The target was a bacterial chemoreceptor zinc-binding domain-containing protein.

Target sequence: MIMDLTSAVGKHAEWKTKFRSAITKKEEMDAATIAKDNCCELGKWLHGEAKAQFGALTSYKECIQKHAAFHTEAAKVAAAINAKKFTEAEAMLGNGTGYTKVSGEVGVAIMHLKKEAGL

Starting minibinder sequence: SPSPQLLEEELLLLKMQFIQTRADLRAAIAKAYGSPAGERKVRRLIRRIRRIIRKMRRVIRAMQ

Predicted complex (target, then binder):
Amino acid sequence: MIMDLTSAVGKHAEWKTKFRSAITKKEEMDAATIAKDNCCELGKWLHGEAKAQFGALTSYKECIQKHAAFHTEAAKVAAAINAKKFTEAEAMLGNGTGYTKVSGEVGVAIMHLKKEAGL
Amino acid sequence: SPSPQLLEEELLLLKMQFIQTRADLRAAIAKAYGSPAGERKVRRLIRRIRRIIRKMRRVIRAMQ
């Protein structure tokens, strides 16, 4: 099955939109599921077909690491939202944070995998 | 001049930055009313959005 890595970059970028919406609406998020790097479309592909086909590629190994780190940081934002620490959650989405760093890094890692894997 | 593949990759990363900065700008606007610090943040984000759009336009033109 061919994975649309271009779409995956956009979907991960839209997590900030989801978090900002949840902060505004004061809505709870499923932090436990968000923490898992194998439940989203990209995560299922990375841990399934992509491991067998591209597992030896440097870009695959980097993408796995950055994707897992993204979900870890995203779960921290969700946890802060669920604890009603909205000022803290907003700060986590700001410049120079773990979330912002890994959000950019996962986007770059997806693009590097796309290039190296010929997808 | 960069390859078509490199231009496509750059455009996709710029779109990612646009999506995220737009989310920040919308939130900053909602919180800025009557606040000099909030207004400064909105102006910073507007400048950043304009810069991202300008870069995307340059990449799109280079792809043509």

All structures and outcomes described here were computed predictions, untested by experiment.

The first step, Q to D at binder position 20, was predicted to weaken binding. Q20, in the binder's first helix, had packed against target A13 and K16 and hydrogen-bonded to S103. The variant could not be placed reliably on the target, perhaps because aspartate is shorter and lacks glutamine's hydrogen-bond donor. Q20 stayed.

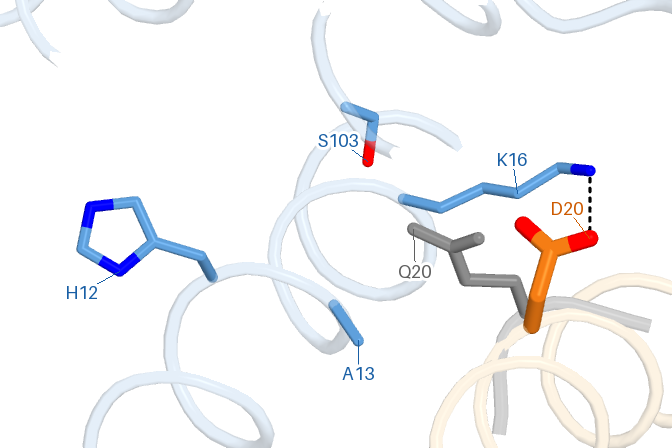
Q to D at position 20 near target A13, K16 and S103, with the old side chain gray, the new one orange and target residues blue. Only one of the repeated predictions is pictured each time, with dashes for its possible hydrogen bonds; the text goes by what most predictions agree on, which may be fewer bonds.

Combining Q to Y at position 20 with K to Y at position 31 sharply decreased predicted affinity, and no dependable binding mode emerged. Tyrosine may have been too bulky for the Q20 site, and it could not reproduce the salt bridge from K31 to target E90. Either mutation could have been responsible.

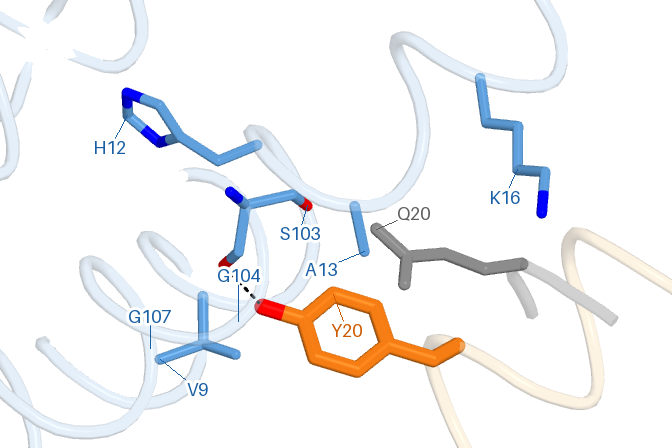
Q to Y at position 20, near target A13, K16 and S103.

With L to S at position 12 and A to Q at position 23, the design was expected to be a much weaker binder. L12 had touched target T6, V9 and M111, while A23 lay against target K16 and T17. The variant's placement was uncertain; polarity at position 12 and crowding at position 23 were both plausible causes.

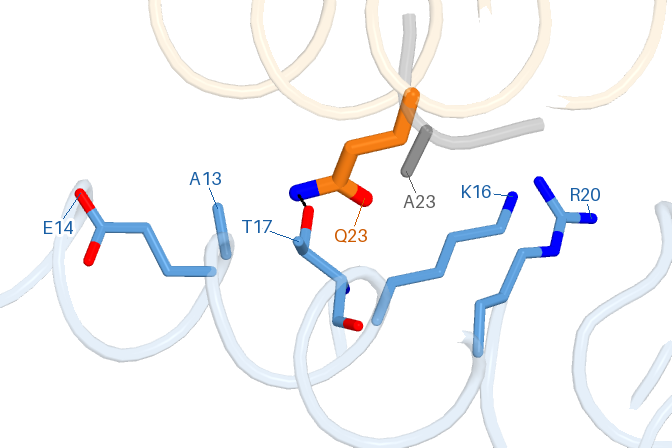
A to Q at position 23, beside target K16, T17 and R20.

Mutating L to M at position 13 and M to Q at position 16 was predicted to weaken binding greatly. The original residues had packed against target M111 and V9, respectively. No reliable complex resulted, possibly because a polar amide was a poor partner for valine, although the two effects could not be separated.

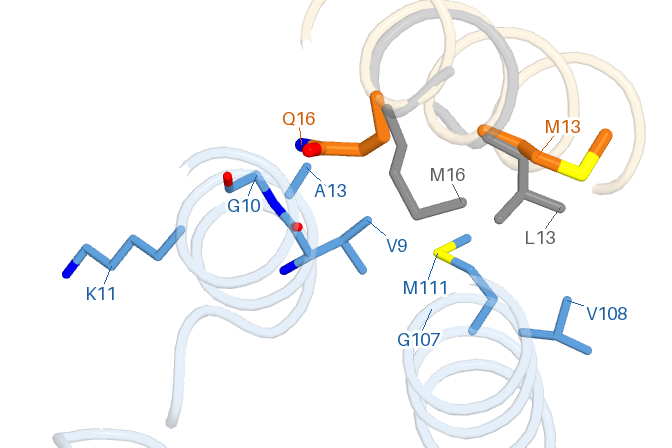
M to Q at position 16 and L to M at position 13, overlaid on the earlier pose near target V9 and M111.

Predicted affinity fell steeply with L to F at position 12, and the binder's position became uncertain. Both residues are hydrophobic, so the likely problem was shape: a rigid ring may not have fitted among target T6, V9 and M111. The starting sequence remained the best design so far.

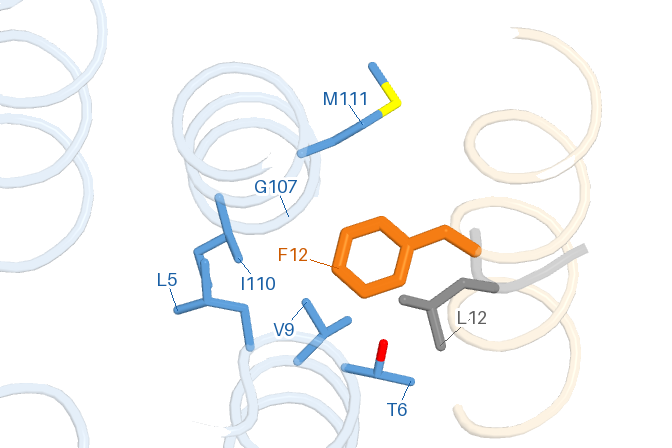
L to F at position 12, near target T6, V9 and M111.

The mutation L to D at position 6 was predicted to strengthen binding. Leucine, early in the first helix, had made no lasting contact with the target, whereas aspartate formed a salt bridge with target K115. This added charge pair probably explained the gain, and D6 was carried forward.

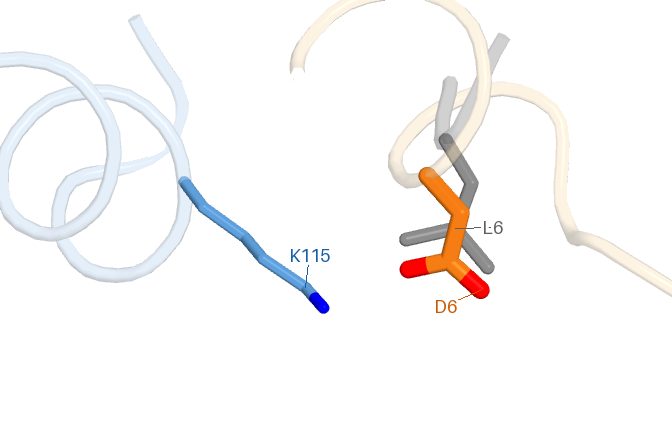
L to D at position 6, beside target K115.

On this background, E to W at position 9 greatly decreased predicted affinity. E9 had rested against target M111, but the variant had no convincing bound arrangement. Although tryptophan often packs well with methionine, its double ring may have needed more room than this site offered.

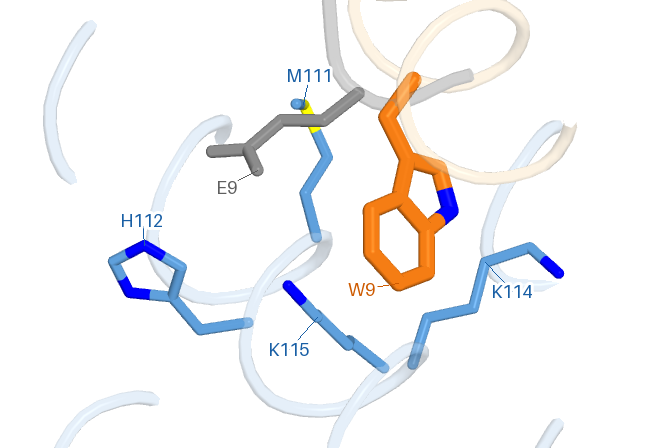
E to W at position 9, near target M111, H112 and K115.

Changing L to I at position 13 gave what was expected to be a weaker binder. In the best design so far, L13 only grazed target V108; isoleucine packed against target M111 instead. These contacts did not explain the loss, though isoleucine's branching near the backbone generally suits helices less well.

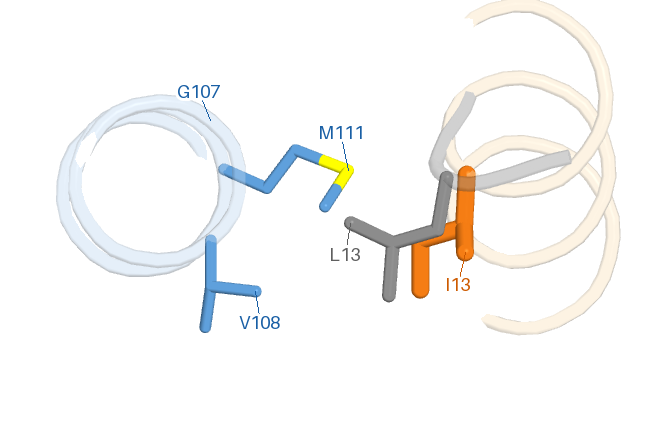
L to I at position 13, near target G107, V108 and M111.

The next step, E to D at position 8 with Y to G at position 33, left predicted affinity about the same. The shorter aspartate lost the salt bridge to target K114, suggesting that this pair contributed little. Position 33, in a loop, had no persistent target contact with either residue. Neither mutation was kept.

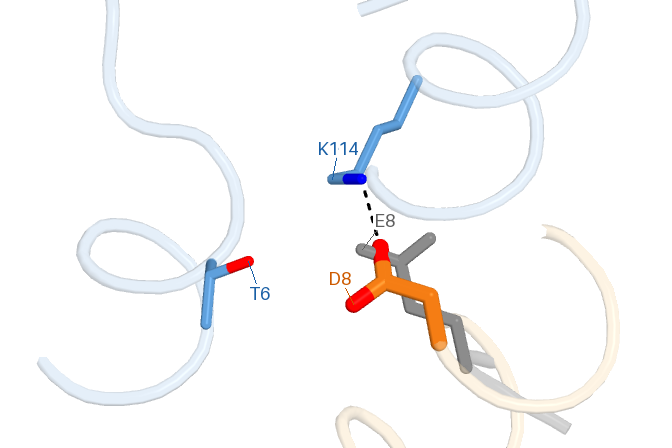
E to D at position 8, with target T6 and K114.

Together, Q to A at position 5 and L to A at position 12 greatly increased predicted affinity. A5 still touched target K115, and A12 kept target M111 while losing T6. Elsewhere, binder E9 gained a hydrogen bond to target H112 and a salt bridge to K115, and binder L13 packed against target G107. Small, helix-favoring alanines may have let the helix settle closer, though neither could be credited alone. Both joined D6 in the best design so far.

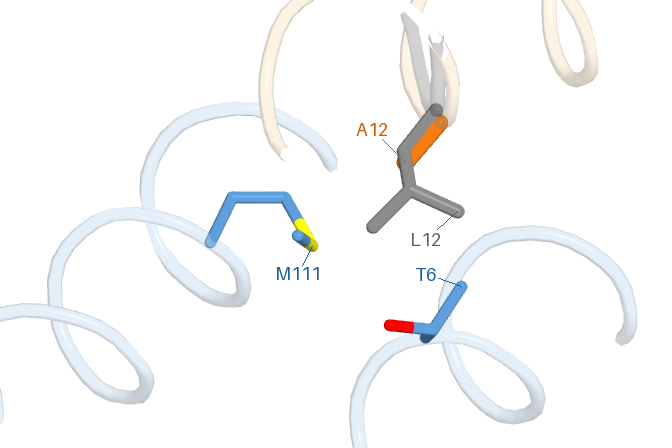
L to A at position 12, beside target T6 and M111.

The mutation D to I at position 24 was predicted to weaken binding severely. D24 had formed salt bridges with target K16 and R20. An uncharged, hydrophobic side chain could pair with neither, a likely reason why no trustworthy complex was obtained.

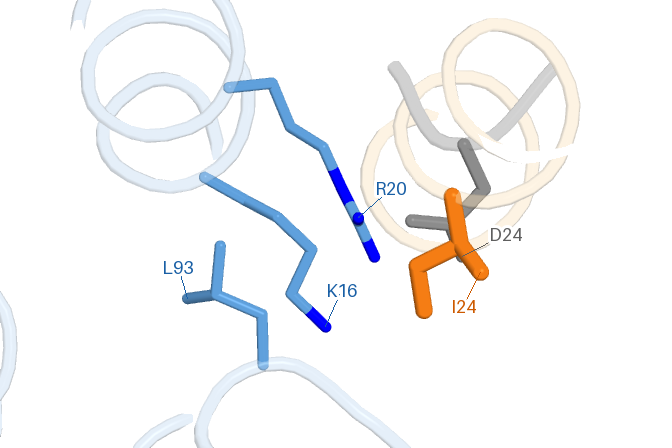
D to I at position 24, near target K16, R20 and L93.

A variant with E to I at position 9 and M to N at position 16 was expected to be a far weaker binder. I9 touched target M111 and K115 but lost the polar bonds to H112 and K115. N16 retained target V9 and A13 but, unlike methionine, did not reach G104. Binder A5 also lost contact with target K115. Both mutations could have loosened the interface.

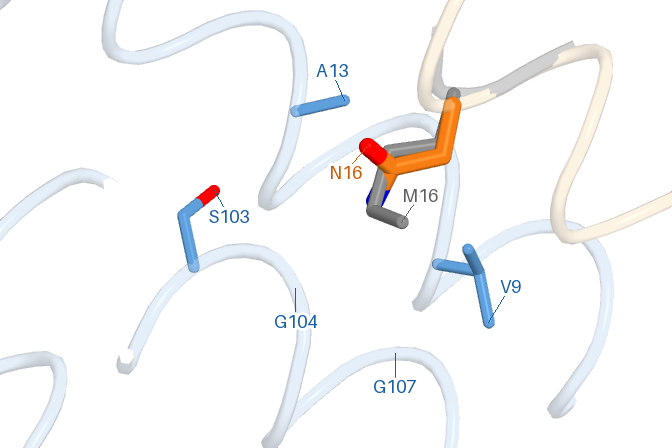
M to N at position 16, near target V9, A13 and G104.

Pairing E to F at position 9 with R to H at position 22 caused a large drop in predicted affinity and left the binding mode unresolved. Phenylalanine may have crowded target M111, as proposed for tryptophan. Histidine, shorter and mostly neutral, was also unlikely to preserve the salt bridge from R22 to target E14.

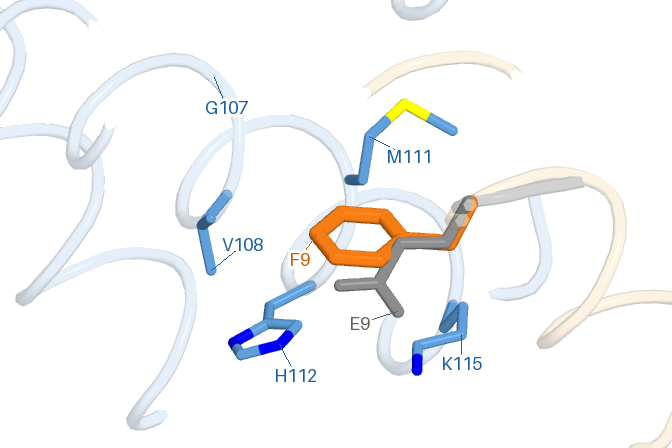
E to F at position 9, overlaid on the earlier pose near target M111, H112 and K115.

Mutating E to F at position 8 and A to Y at position 23 was predicted to weaken binding greatly, with no reliable placement. The bridge from E8 to target K114 had seemed dispensable earlier, so tyrosine crowding target K16 and T17 was a plausible cause. A penalty from phenylalanine could not be excluded.

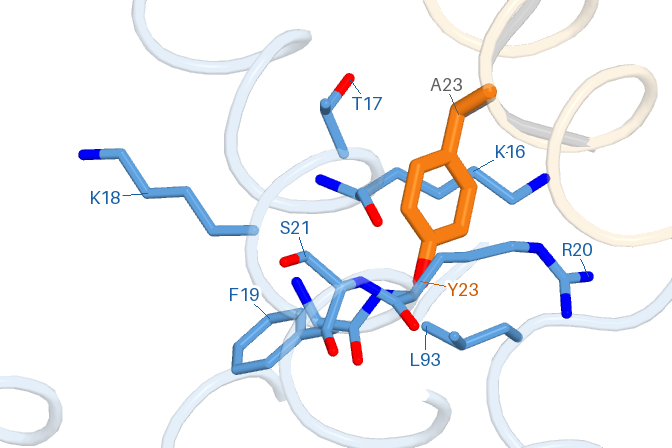
A to Y at position 23, overlaid on the earlier pose near target K16, T17 and R20.

With M to Q at position 16 and R to K at position 26, predicted affinity decreased sharply. Q16 kept target V9 and A13 and hydrogen-bonded to the backbone of S103, but lost G104. Binder R22 also lost its bridge to target E14. Since position 26 made no stable target contact before or after, the likelier cause was losing methionine's nonpolar packing.

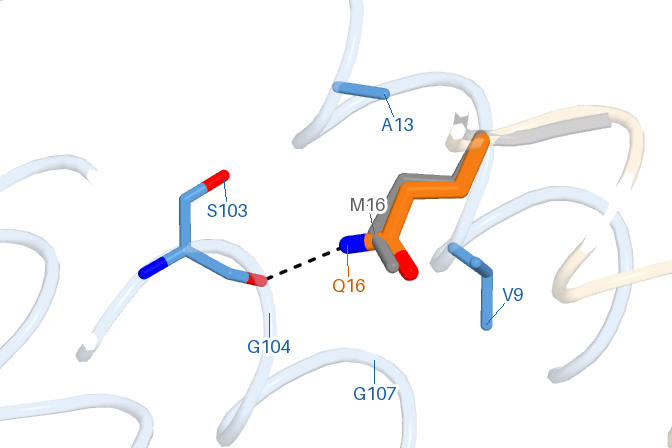
M to Q at position 16, near target V9, A13, S103 and G104.

Changing E to K at position 9 left predicted affinity essentially unchanged. Lysine gave up the bonds to target H112 and K115 but still lay against M111. This suggested that a slender, flexible side chain mattered more here than the sign of its charge. E9 was retained.

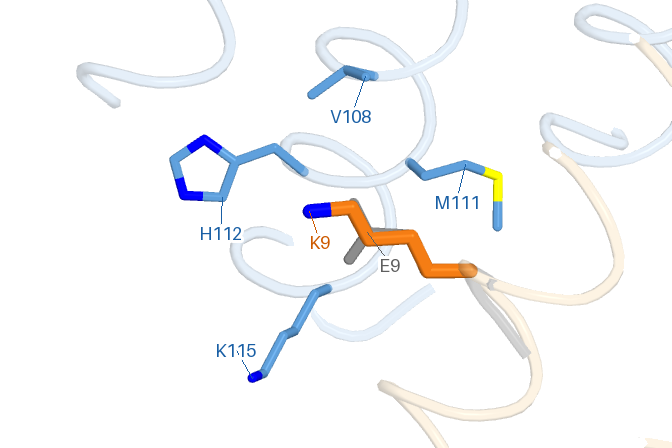
E to K at position 9, near target M111, H112 and K115.

The variant with D to E at position 24 was expected to be a much weaker binder, and its placement was unreliable. Glutamate kept the charge but added a methylene group, suggesting that the bridges to target K16 and R20 depended on precise reach.

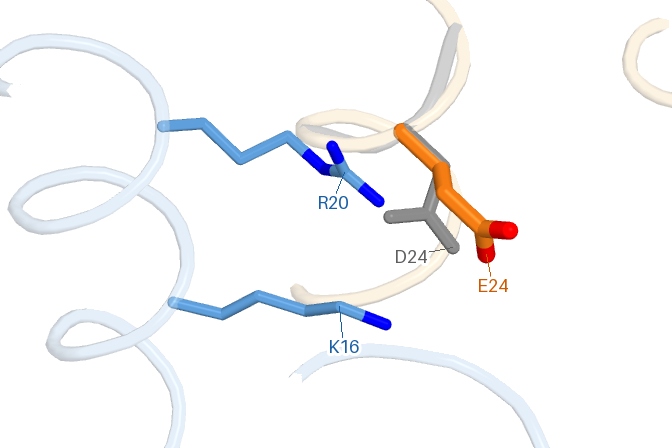
D to E at position 24, overlaid on the earlier pose beside target K16 and R20.

The best design overall carried Q to A at position 5, L to D at position 6 and L to A at position 12. It had a confidently modelled interface and was expected to be a far stronger binder than the starting design.

Final sequence: SPSPADLEEELALLKMQFIQTRADLRAAIAKAYGSPAGERKVRRLIRRIRRIIRKMRRVIRAMQ

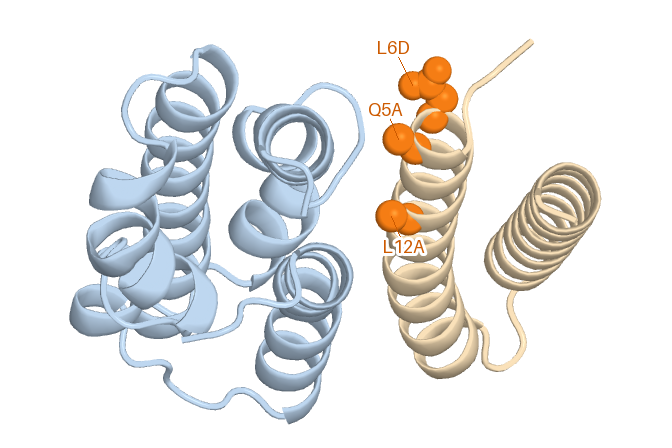
The final complex, with the target pale blue, the binder pale orange and side chains that differ from the start as orange spheres.

The predictions favored a closely fitting helix with charge pairs toward both ends. In its middle, binder L13 met target G107 and V108, binder M16 covered target V9, A13 and G104, and binder I19 lay against target G10, A13 and E14. Beside these hydrophobic residues, Q20 supplied a hydrogen bond to target S103. Aspartate was preferred at position 6, facing target K115, and at position 24, facing target K16 and R20. Binder R22 and K31 paired with target E14 and E90, although neither was varied alone.

The predictions also favored a flexible side chain at position 9 and, on evidence from paired mutations, alanine at positions 5, 12 and 23. They argued against aromatic rings at positions 9 and 12, isoleucine at 13, aspartate at 20, and a longer or nonpolar residue at 24. Less directly, they disfavored polar amides at position 16 and added bulk at positions 20 and 23.